A glutamate on an exposed loop of the target, a mycobacterial cupin annotated as an (S)-ureidoglycine aminohydrolase domain, met all three CDRs of the starting nanobody. Nearby, a binder tyrosine lay against a patch of aromatic and charged side chains. All structures and binding effects here were computed, and none was tested experimentally.

Target: MTTSTSTSTAVISDARAIELEDWGPLPEATAEPMATAGKKLWTGDGVLEVGLWKCAPGPSRWVFETNESITVLEGRMTVSEEGGQTYDINAGDSAVFAKGWTGTWDIHETILKVYTVF

Starting nanobody: QVQLVESGGGLVQPGGSLRLSCAASGITGRIKSNGWYRQAPGKQRELVARSLTYNIIIYADSVKGRFTISRDNDKSTVYLQMNSLKPEDTAVYYCNIYFLSGTLILFDDSWGQGTQVTVSS

Folding the sequences together gives this model.
């Protein structure tokens, strides 16, 4: 199910109760396949989108072509900025990855997150 | 070295359809994101459609509802389905592809020869 561009308010009341769609293996995975699932909850103009994303453990490498804000609802991971710092991100934490961010995500326990792409 | 070859262009009447293909060779990973751009004579290259992470897809306003971007990772090929073609869609169409190969490779400045689409009666 894909949402259209909307001016309606979107509320995420109980993310774990939301049925997710199989989005297949993570393209950014660098070792074994990492299963993903998700649901787009709000779509705006251009790249603007809010959704849910679930991803199995494993290492991945990222280059962000857009800005992205995340809030992790479940799981934990370590993110390492290329040439920069390493951060542990746990349930309840939020992070922002600016366009051009390059680094690795190492998911230790299945991540469920709210993402906003802008 | 990765090489991109666009194909599927041609001459069509207004209202017609074409399916463009972009074959990538030399890929050792999965396609991360991909896009289609076009350039008409005397104009700057413009974005037509781009597929990003989370399968976020953006389309130029002028093609929204008529064009559909897609890809086949098994064949290392990206596609642009163009329906309800109009004379203003006449242009050379180019693709680009970002993919993972252990180190992320960005093809922001790599373009092939393109494929010509001409819409006229």
């Amino acid at each position: 199910m894909t949402t259209s561009t909307s001016t309606s308010t979107a509320v995420i009341s109980d993310a774990r109760a939301i049925e997710l769609e199989d989005w297949g293996p993570l393209p950014e995975a660098t070792a074994e396949p990492m299963a993903t699932a998700g649901k787009k909850l709000w779509t705006g103009d251009g790249v603007l989108e809010v959704g849910l994303w679930k991803c199995a453990p494993g290492p991945s490498r990222w280059v962000f072509e857009t800005n992205e804000s995340i809030t992790v609802l479940e799981g934990r991971m370590t993110v390492s900025e290329e040439g920069g710092q390493t951060y542990d991100i746990n349930a309840g934490d939020s992070a922002v990855f600016a366009k051009g961010w390059t680094g690795t995500w190492d998911i230790h326990e299945t991540i469920l997150k709210v993402y906003t792409v802008f | 070295q990765v090489q991109l070859v666009e194909s599927g262009g041609g001459l069509v009447q207004p209202g017609g359809s074409l399916r463009l293909s972009c074959a990538a060779s030399g890929i050792t990973g999965r396609i991360k994101s991909n896009g289609w751009y076009r350039q008409a004579p005397g104009k700057q290259r413009e974005l037509v459609a781009r597929s990003l992470t989370y399968n976020i897809i953006i389309y130029a306003d002028s093609v929204k509802g008529r064009f559909t971007i897609s890809r086949d990772n098994d064949k290392s090929t990206v596609y642009l389905q163009m329906n309800s073609l109009k004379p203003e869609d006449t242009a050379v169409y180019y693709c680009n592809i970002y993919f993972l190969s252990g180190t992320l490779i960005l093809f922001d400045d790599s373009w092939g020869q393109g494929t010509q689409v001409t819409v006229s009666s």

Numbering is sequential along each chain, not by an antibody scheme. Each mutant was made from the best design so far, the incumbent, and compared with it.

The first mutant made N55->D and I56->P in CDR2. N55's backbone had hydrogen-bonded to target K40, and I56 had packed against target V47, E49 and V117. These changes appeared to compromise predicted binding severely. No reliable pose emerged. Proline may have distorted the loop, or aspartate may have been repelled by target E49.

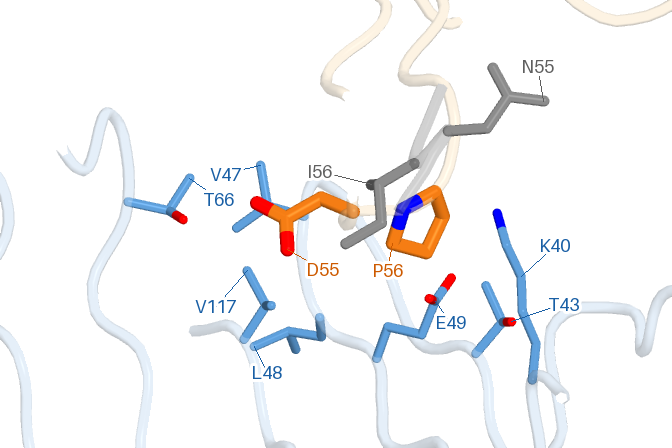
I56->P and N55->D laid onto the earlier pose near target K40, V47, E49 and V117, with old side chains gray, new ones orange and target residues blue. Only one of the repeated predictions is pictured each time, with dashes for its possible hydrogen bonds; the description keeps to bonds found in a majority of the models.

Next came R30->Y, I31->M, I56->L and L106->R. Binder R30 had grazed target P25 and P27, I31 had grazed P27, I56 had rested on the valine patch, and L106 had no stable contact. This mutant's modeled affinity sank below the incumbent's. Its pose was uncertain, and no single change could be blamed.

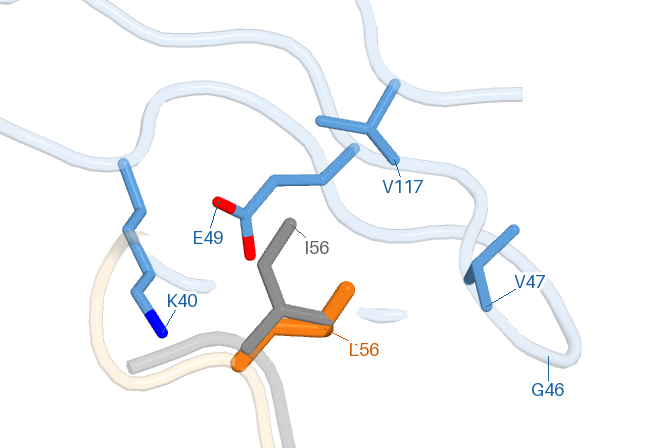
I56->L beside target V47, E49 and V117.

Y98->F removed a hydroxyl from a CDR3 ring that lay against target E65, the loop glutamate. Predicted affinity stayed about where it was. Phenylalanine kept that contact and added target V63, while binder R30 settled on target P27. The hydroxyl seemed dispensable.

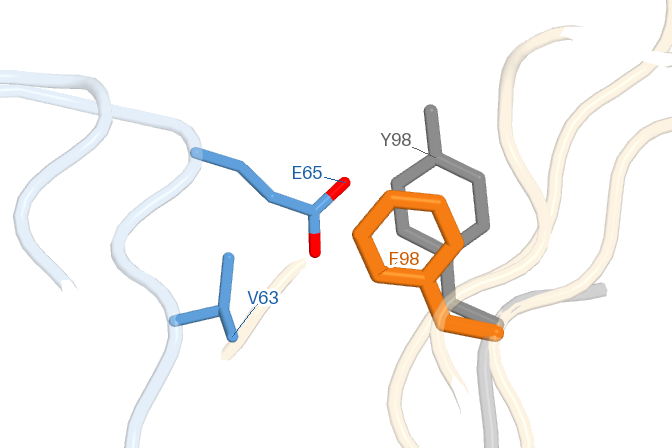
Y98->F with target V63 and E65.

Another mutant combined L52->G, Y54->R, L104->N and L106->I. Binder L52 had leaned on target E65 and L104 on target V63, while L106 had no steady partner. Y54 had packed against target W23, W53, E68, Y115 and V117, hydrogen-bonding to E68 and K113 and, through its backbone, to K40. Computed binding suffered badly. The complex could not be placed with confidence. Losing the tyrosine's extensive fit was a plausible cause, though it was not isolated.

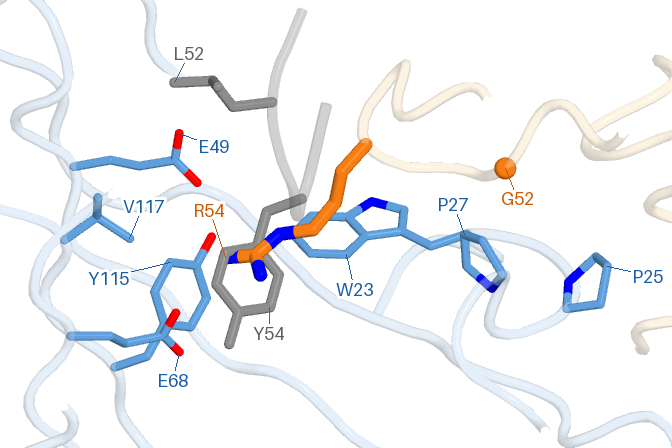
Y54->R and L52->G near target W23, E68, Y115 and V117.

I31->V, Y54->D, N55->G and T103->P altered the same tyrosine, its neighbor bonded to target K40, and residues that had brushed target P27 and R61. Taken together, they appeared to disfavor binding strongly in the model. No dependable pose was found. Aspartate would probably underfill the tyrosine's pocket and repel target E68, but the other changes may have contributed.

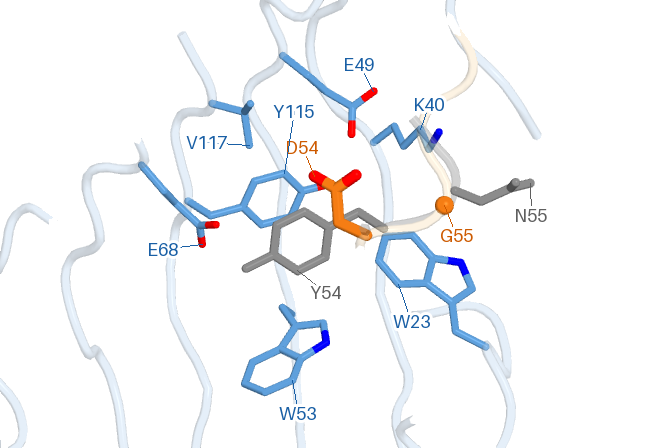
Y54->D and N55->G laid onto the earlier pose near target W23, K40, W53 and E68.

G102->L added a side chain at a CDR3 position with no lasting target contact. By the predictions, it was roughly neutral. The leucine found no partner either, which probably explained the result, although binder R30 again packed on target P27.

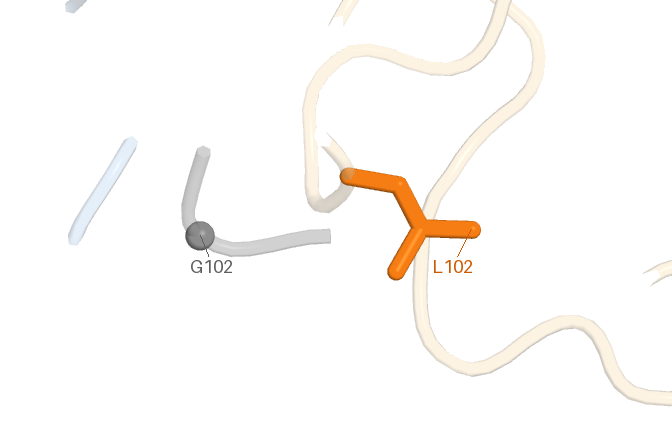
G102->L, with the old binder laid onto the new pose and no target residue close enough to draw.

L106->E put a charge at another CDR3 position that had no stable contact. The mutant's expected affinity rose above the incumbent's, and the change was kept. The contacts did not explain this: glutamate made no steady contact, and the gained packing of binder R30 on target P27 had also appeared in neutral mutants. Longer-range attraction to target R61 was one possibility.

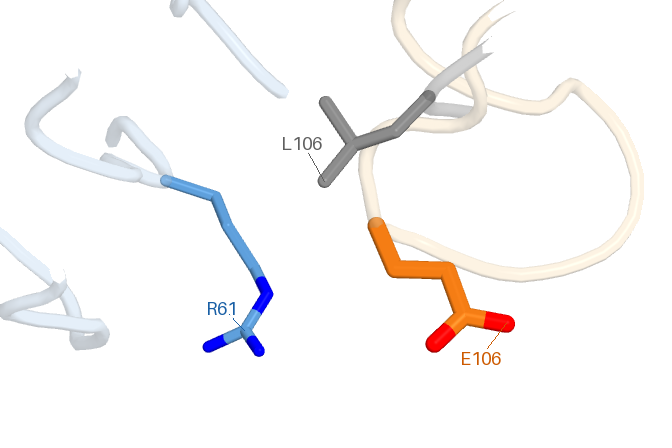
L106->E near target R61, with the old binder laid onto the new pose.

L52->E replaced the CDR2 leucine that rested against target E65. With this change, predicted affinity fell steeply. No credible pose remained. The likeliest reason was that a carboxylate had replaced a nonpolar contact right beside the target's own carboxylate.

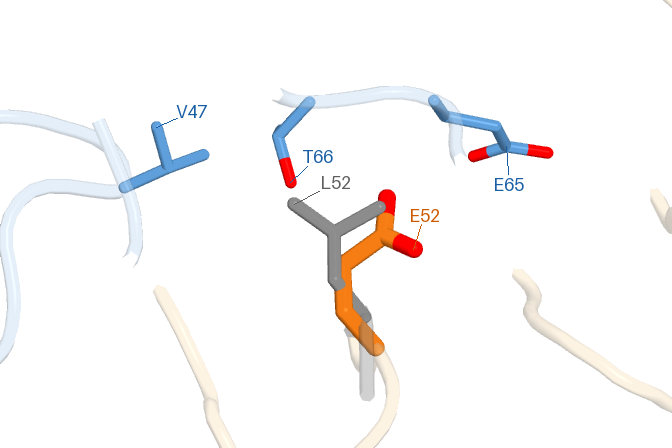
L52->E with target V47, E65 and T66.

S33->Y and I58->L changed a serine hydrogen-bonded to target E65 and an isoleucine packed on target V47. Modeled binding suffered greatly. Leucine still touched V47, but tyrosine gave up E65 to pack on and hydrogen-bond to target E28. Binder K32 traded its salt bridge with E28 for contacts with target P27, and binder R30 and Y98 lost their packing on target P27 and V63, respectively. The bulky ring probably disrupted this polar network, though it was not tried alone.

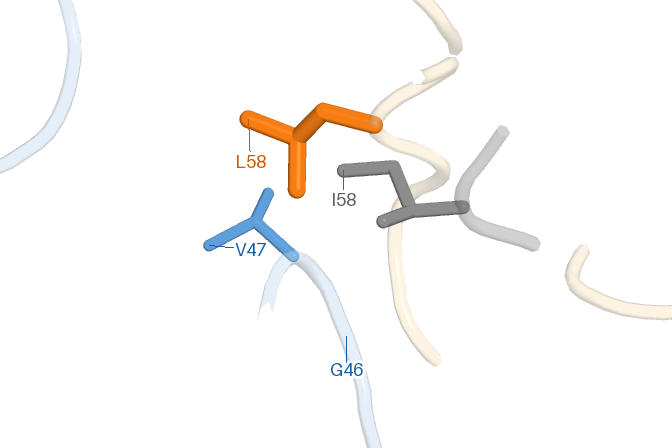
I58->L beside target G46 and V47.

T53->Q lengthened a CDR2 side chain that had only skimmed target W62. Taken on its own, it appeared to favor binding in the model, and it joined the incumbent. Glutamine packed against W62, presumably because it could reach a ring for which threonine was too short.

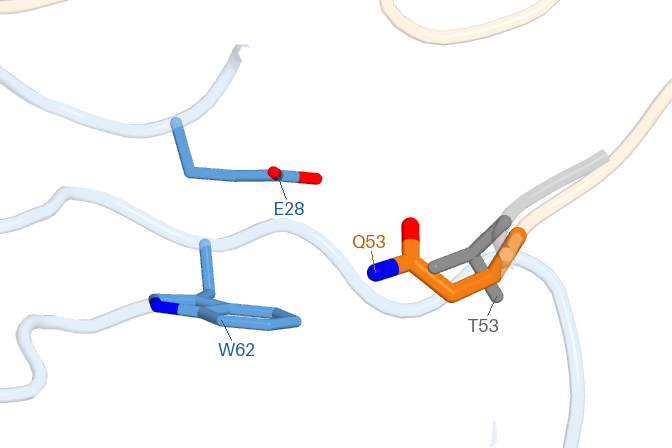
T53->Q with target E28 and W62.

G102->L returned alongside I105->V. The glycine had no steady contact, and I105's backbone had hydrogen-bonded to target R61. The pair was predicted to boost binding, and both were carried forward. Valine kept the backbone bond and packed on target T30, while leucine brushed target A29 and T30. Binder K32 lost packing on target E28 but gained it on E65, along with a hydrogen bond to the backbone of target V63. The leucine's earlier neutrality hinted at valine, but the incumbent had changed since, and the two may have cooperated.

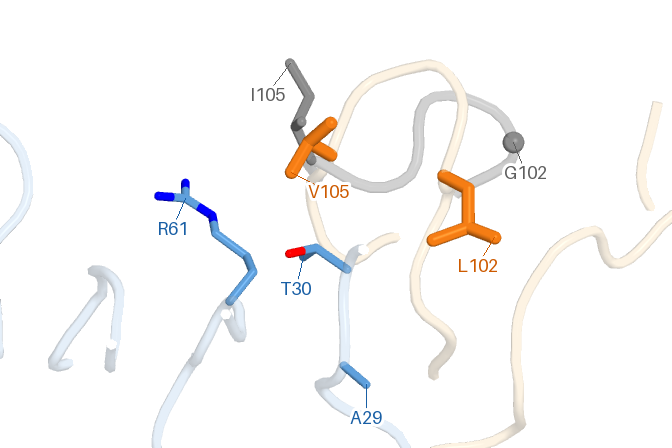
I105->V and G102->L near target A29, T30 and R61.

R30->N and I58->D replaced binder residues that had packed on target P25 and P27 and on target G46 and V47, respectively. This mutant's computed affinity sank far below the incumbent's. Asparagine scarcely reached P27, and aspartate retained only V47. Binder L52 gained target V47 and Q53 hydrogen-bonded to target E68, but binder L100, V105 and F107 lost their contacts with target R61. A shorter CDR1 side chain and a charge against a nonpolar patch could each have shifted the binder.

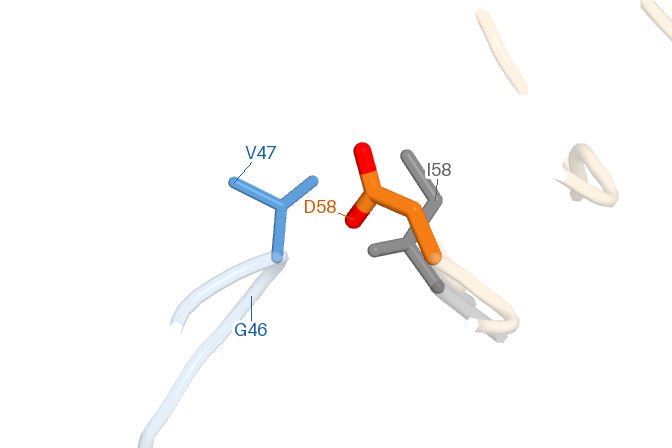
I58->D beside target G46 and V47.

The next mutant carried T28->S, G29->F, K32->I and Y98->L. Binder T28 and G29 had no stable contacts. K32 had formed a salt bridge with target E28, bonded to the backbone of target V63 and packed on E65, while Y98 had touched both V63 and E65. With these changes, predicted affinity rose, and all were kept. Positions 28 and 29 stayed out of contact, isoleucine packed on target P27 and E28, and leucine retained E65. Binder R30 gained hydrogen bonds to the backbone of target P27 and A29. CDR1 may have seated better, but no one change could be credited.

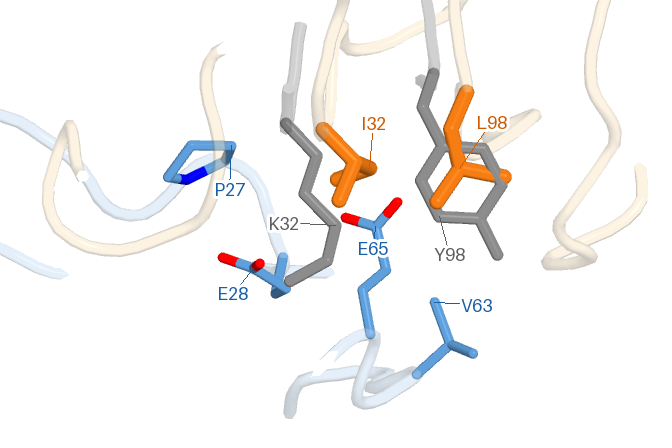
K32->I and Y98->L with target P27, E28, V63 and E65.

L52->N and Y54->N put small amides in place of the leucine on target E65 and the tyrosine in the aromatic pocket. Expected binding suffered heavily. N52 hardly touched E65, N54 kept only a hydrogen bond to target E68, and binder V105 lost its packing on target R61. A polar bond apparently could not replace the lost packing.

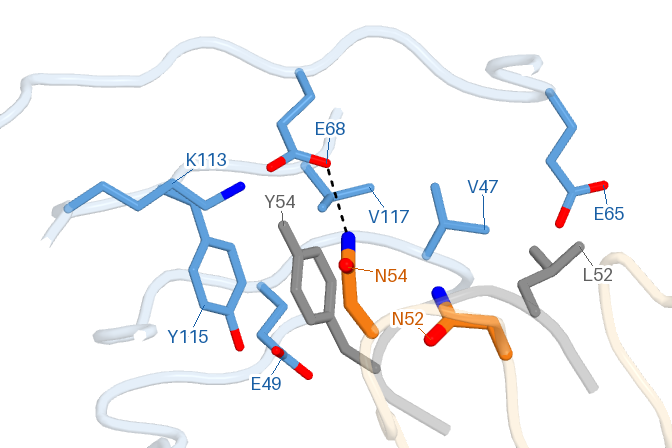
Y54->N and L52->N near target E65, E68, K113 and Y115.

I32->K and Q53->R introduced positive charges where the binder had packed on target P27 and E28 and on target W62. Together they appeared about binding-neutral in the model and were not adopted. Lysine packed on E28 and formed a salt bridge with target E65. Arginine bridged to target E28 and E68, packed on W62 and F64, and bonded to the V63 backbone. Binder R30 lost its bond to the P27 backbone. That loss, or the cost of stripping water from the charges, may have offset the new contacts.

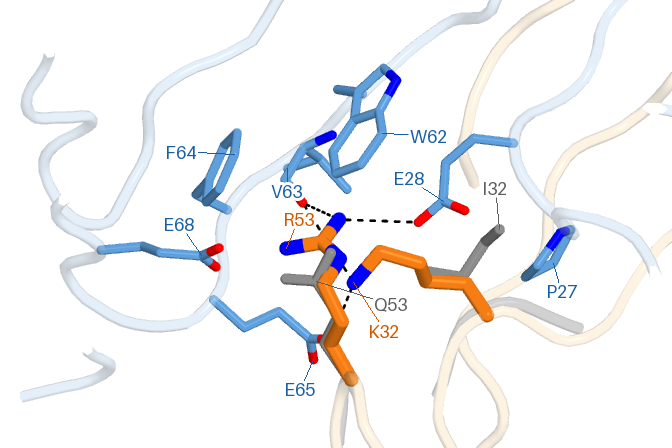
Q53->R and I32->K with target E28, W62, E65 and E68.

L52->M placed a more flexible nonpolar side chain where leucine met target E65. By the predictions, binding was essentially unchanged, so leucine stayed. Methionine preserved the contact and added target T66, suggesting that either nonpolar shape fitted.

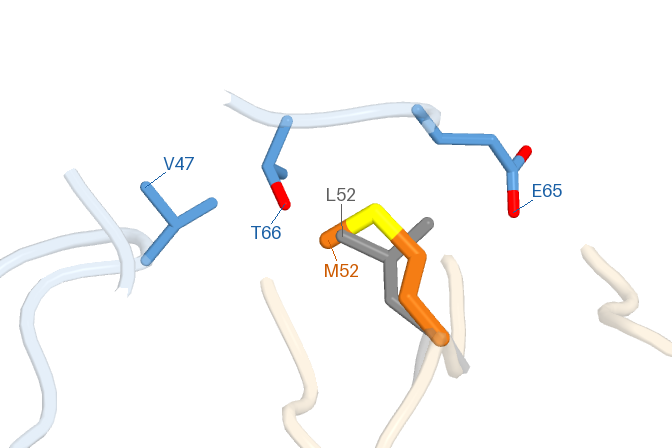
L52->M with target V47, E65 and T66.

The best design overall carried T28->S, G29->F, K32->I, T53->Q, Y98->L, G102->L, I105->V and L106->E. It was predicted to bind far better than the start, with a confidently modeled interface.

Final nanobody: QVQLVESGGGLVQPGGSLRLSCAASGISFRIISNGWYRQAPGKQRELVARSLQYNIIIYADSVKGRFTISRDNDKSTVYLQMNSLKPEDTAVYYCNILFLSLTLVEFDDSWGQGTQVTVSS

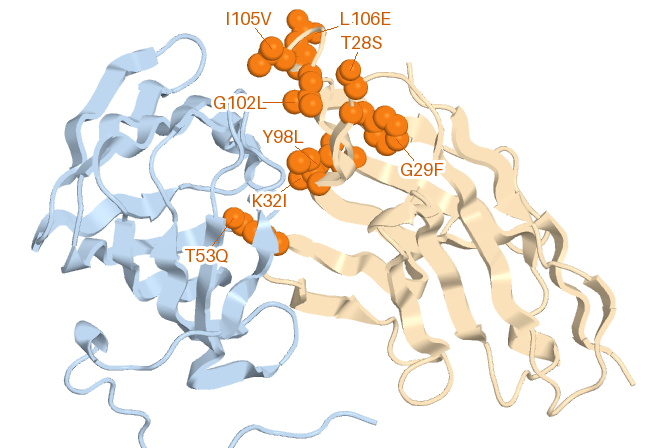
The final complex, with the target pale blue, the binder pale orange and side chains that differ from the start as orange spheres.

The predictions favored a CDR2 built around Y54, its ring against target W23, W53 and Y115 and its polar contacts reaching E68 and K113. Binder I56 and I58 covered the nonpolar patch at target V47, and glutamine at binder position 53 reached target W62. Target E65 was well served by binder S33 and R50 as polar partners, with leucine or methionine at 52 and a nonpolar side chain at 98. Binder R30 and I32 held the loop around target P27, while L100, V105 and F107 gathered on target R61. Glutamate at binder position 106 was favored without direct contact.

The clearest thing to avoid was an acid at binder position 52. Mutants that replaced Y54 or I56, enlarged S33, or shortened R30 while putting an acid at 58 also had weaker predicted binding, though each carried several changes. Extra salt bridges were no guarantee of a predicted gain.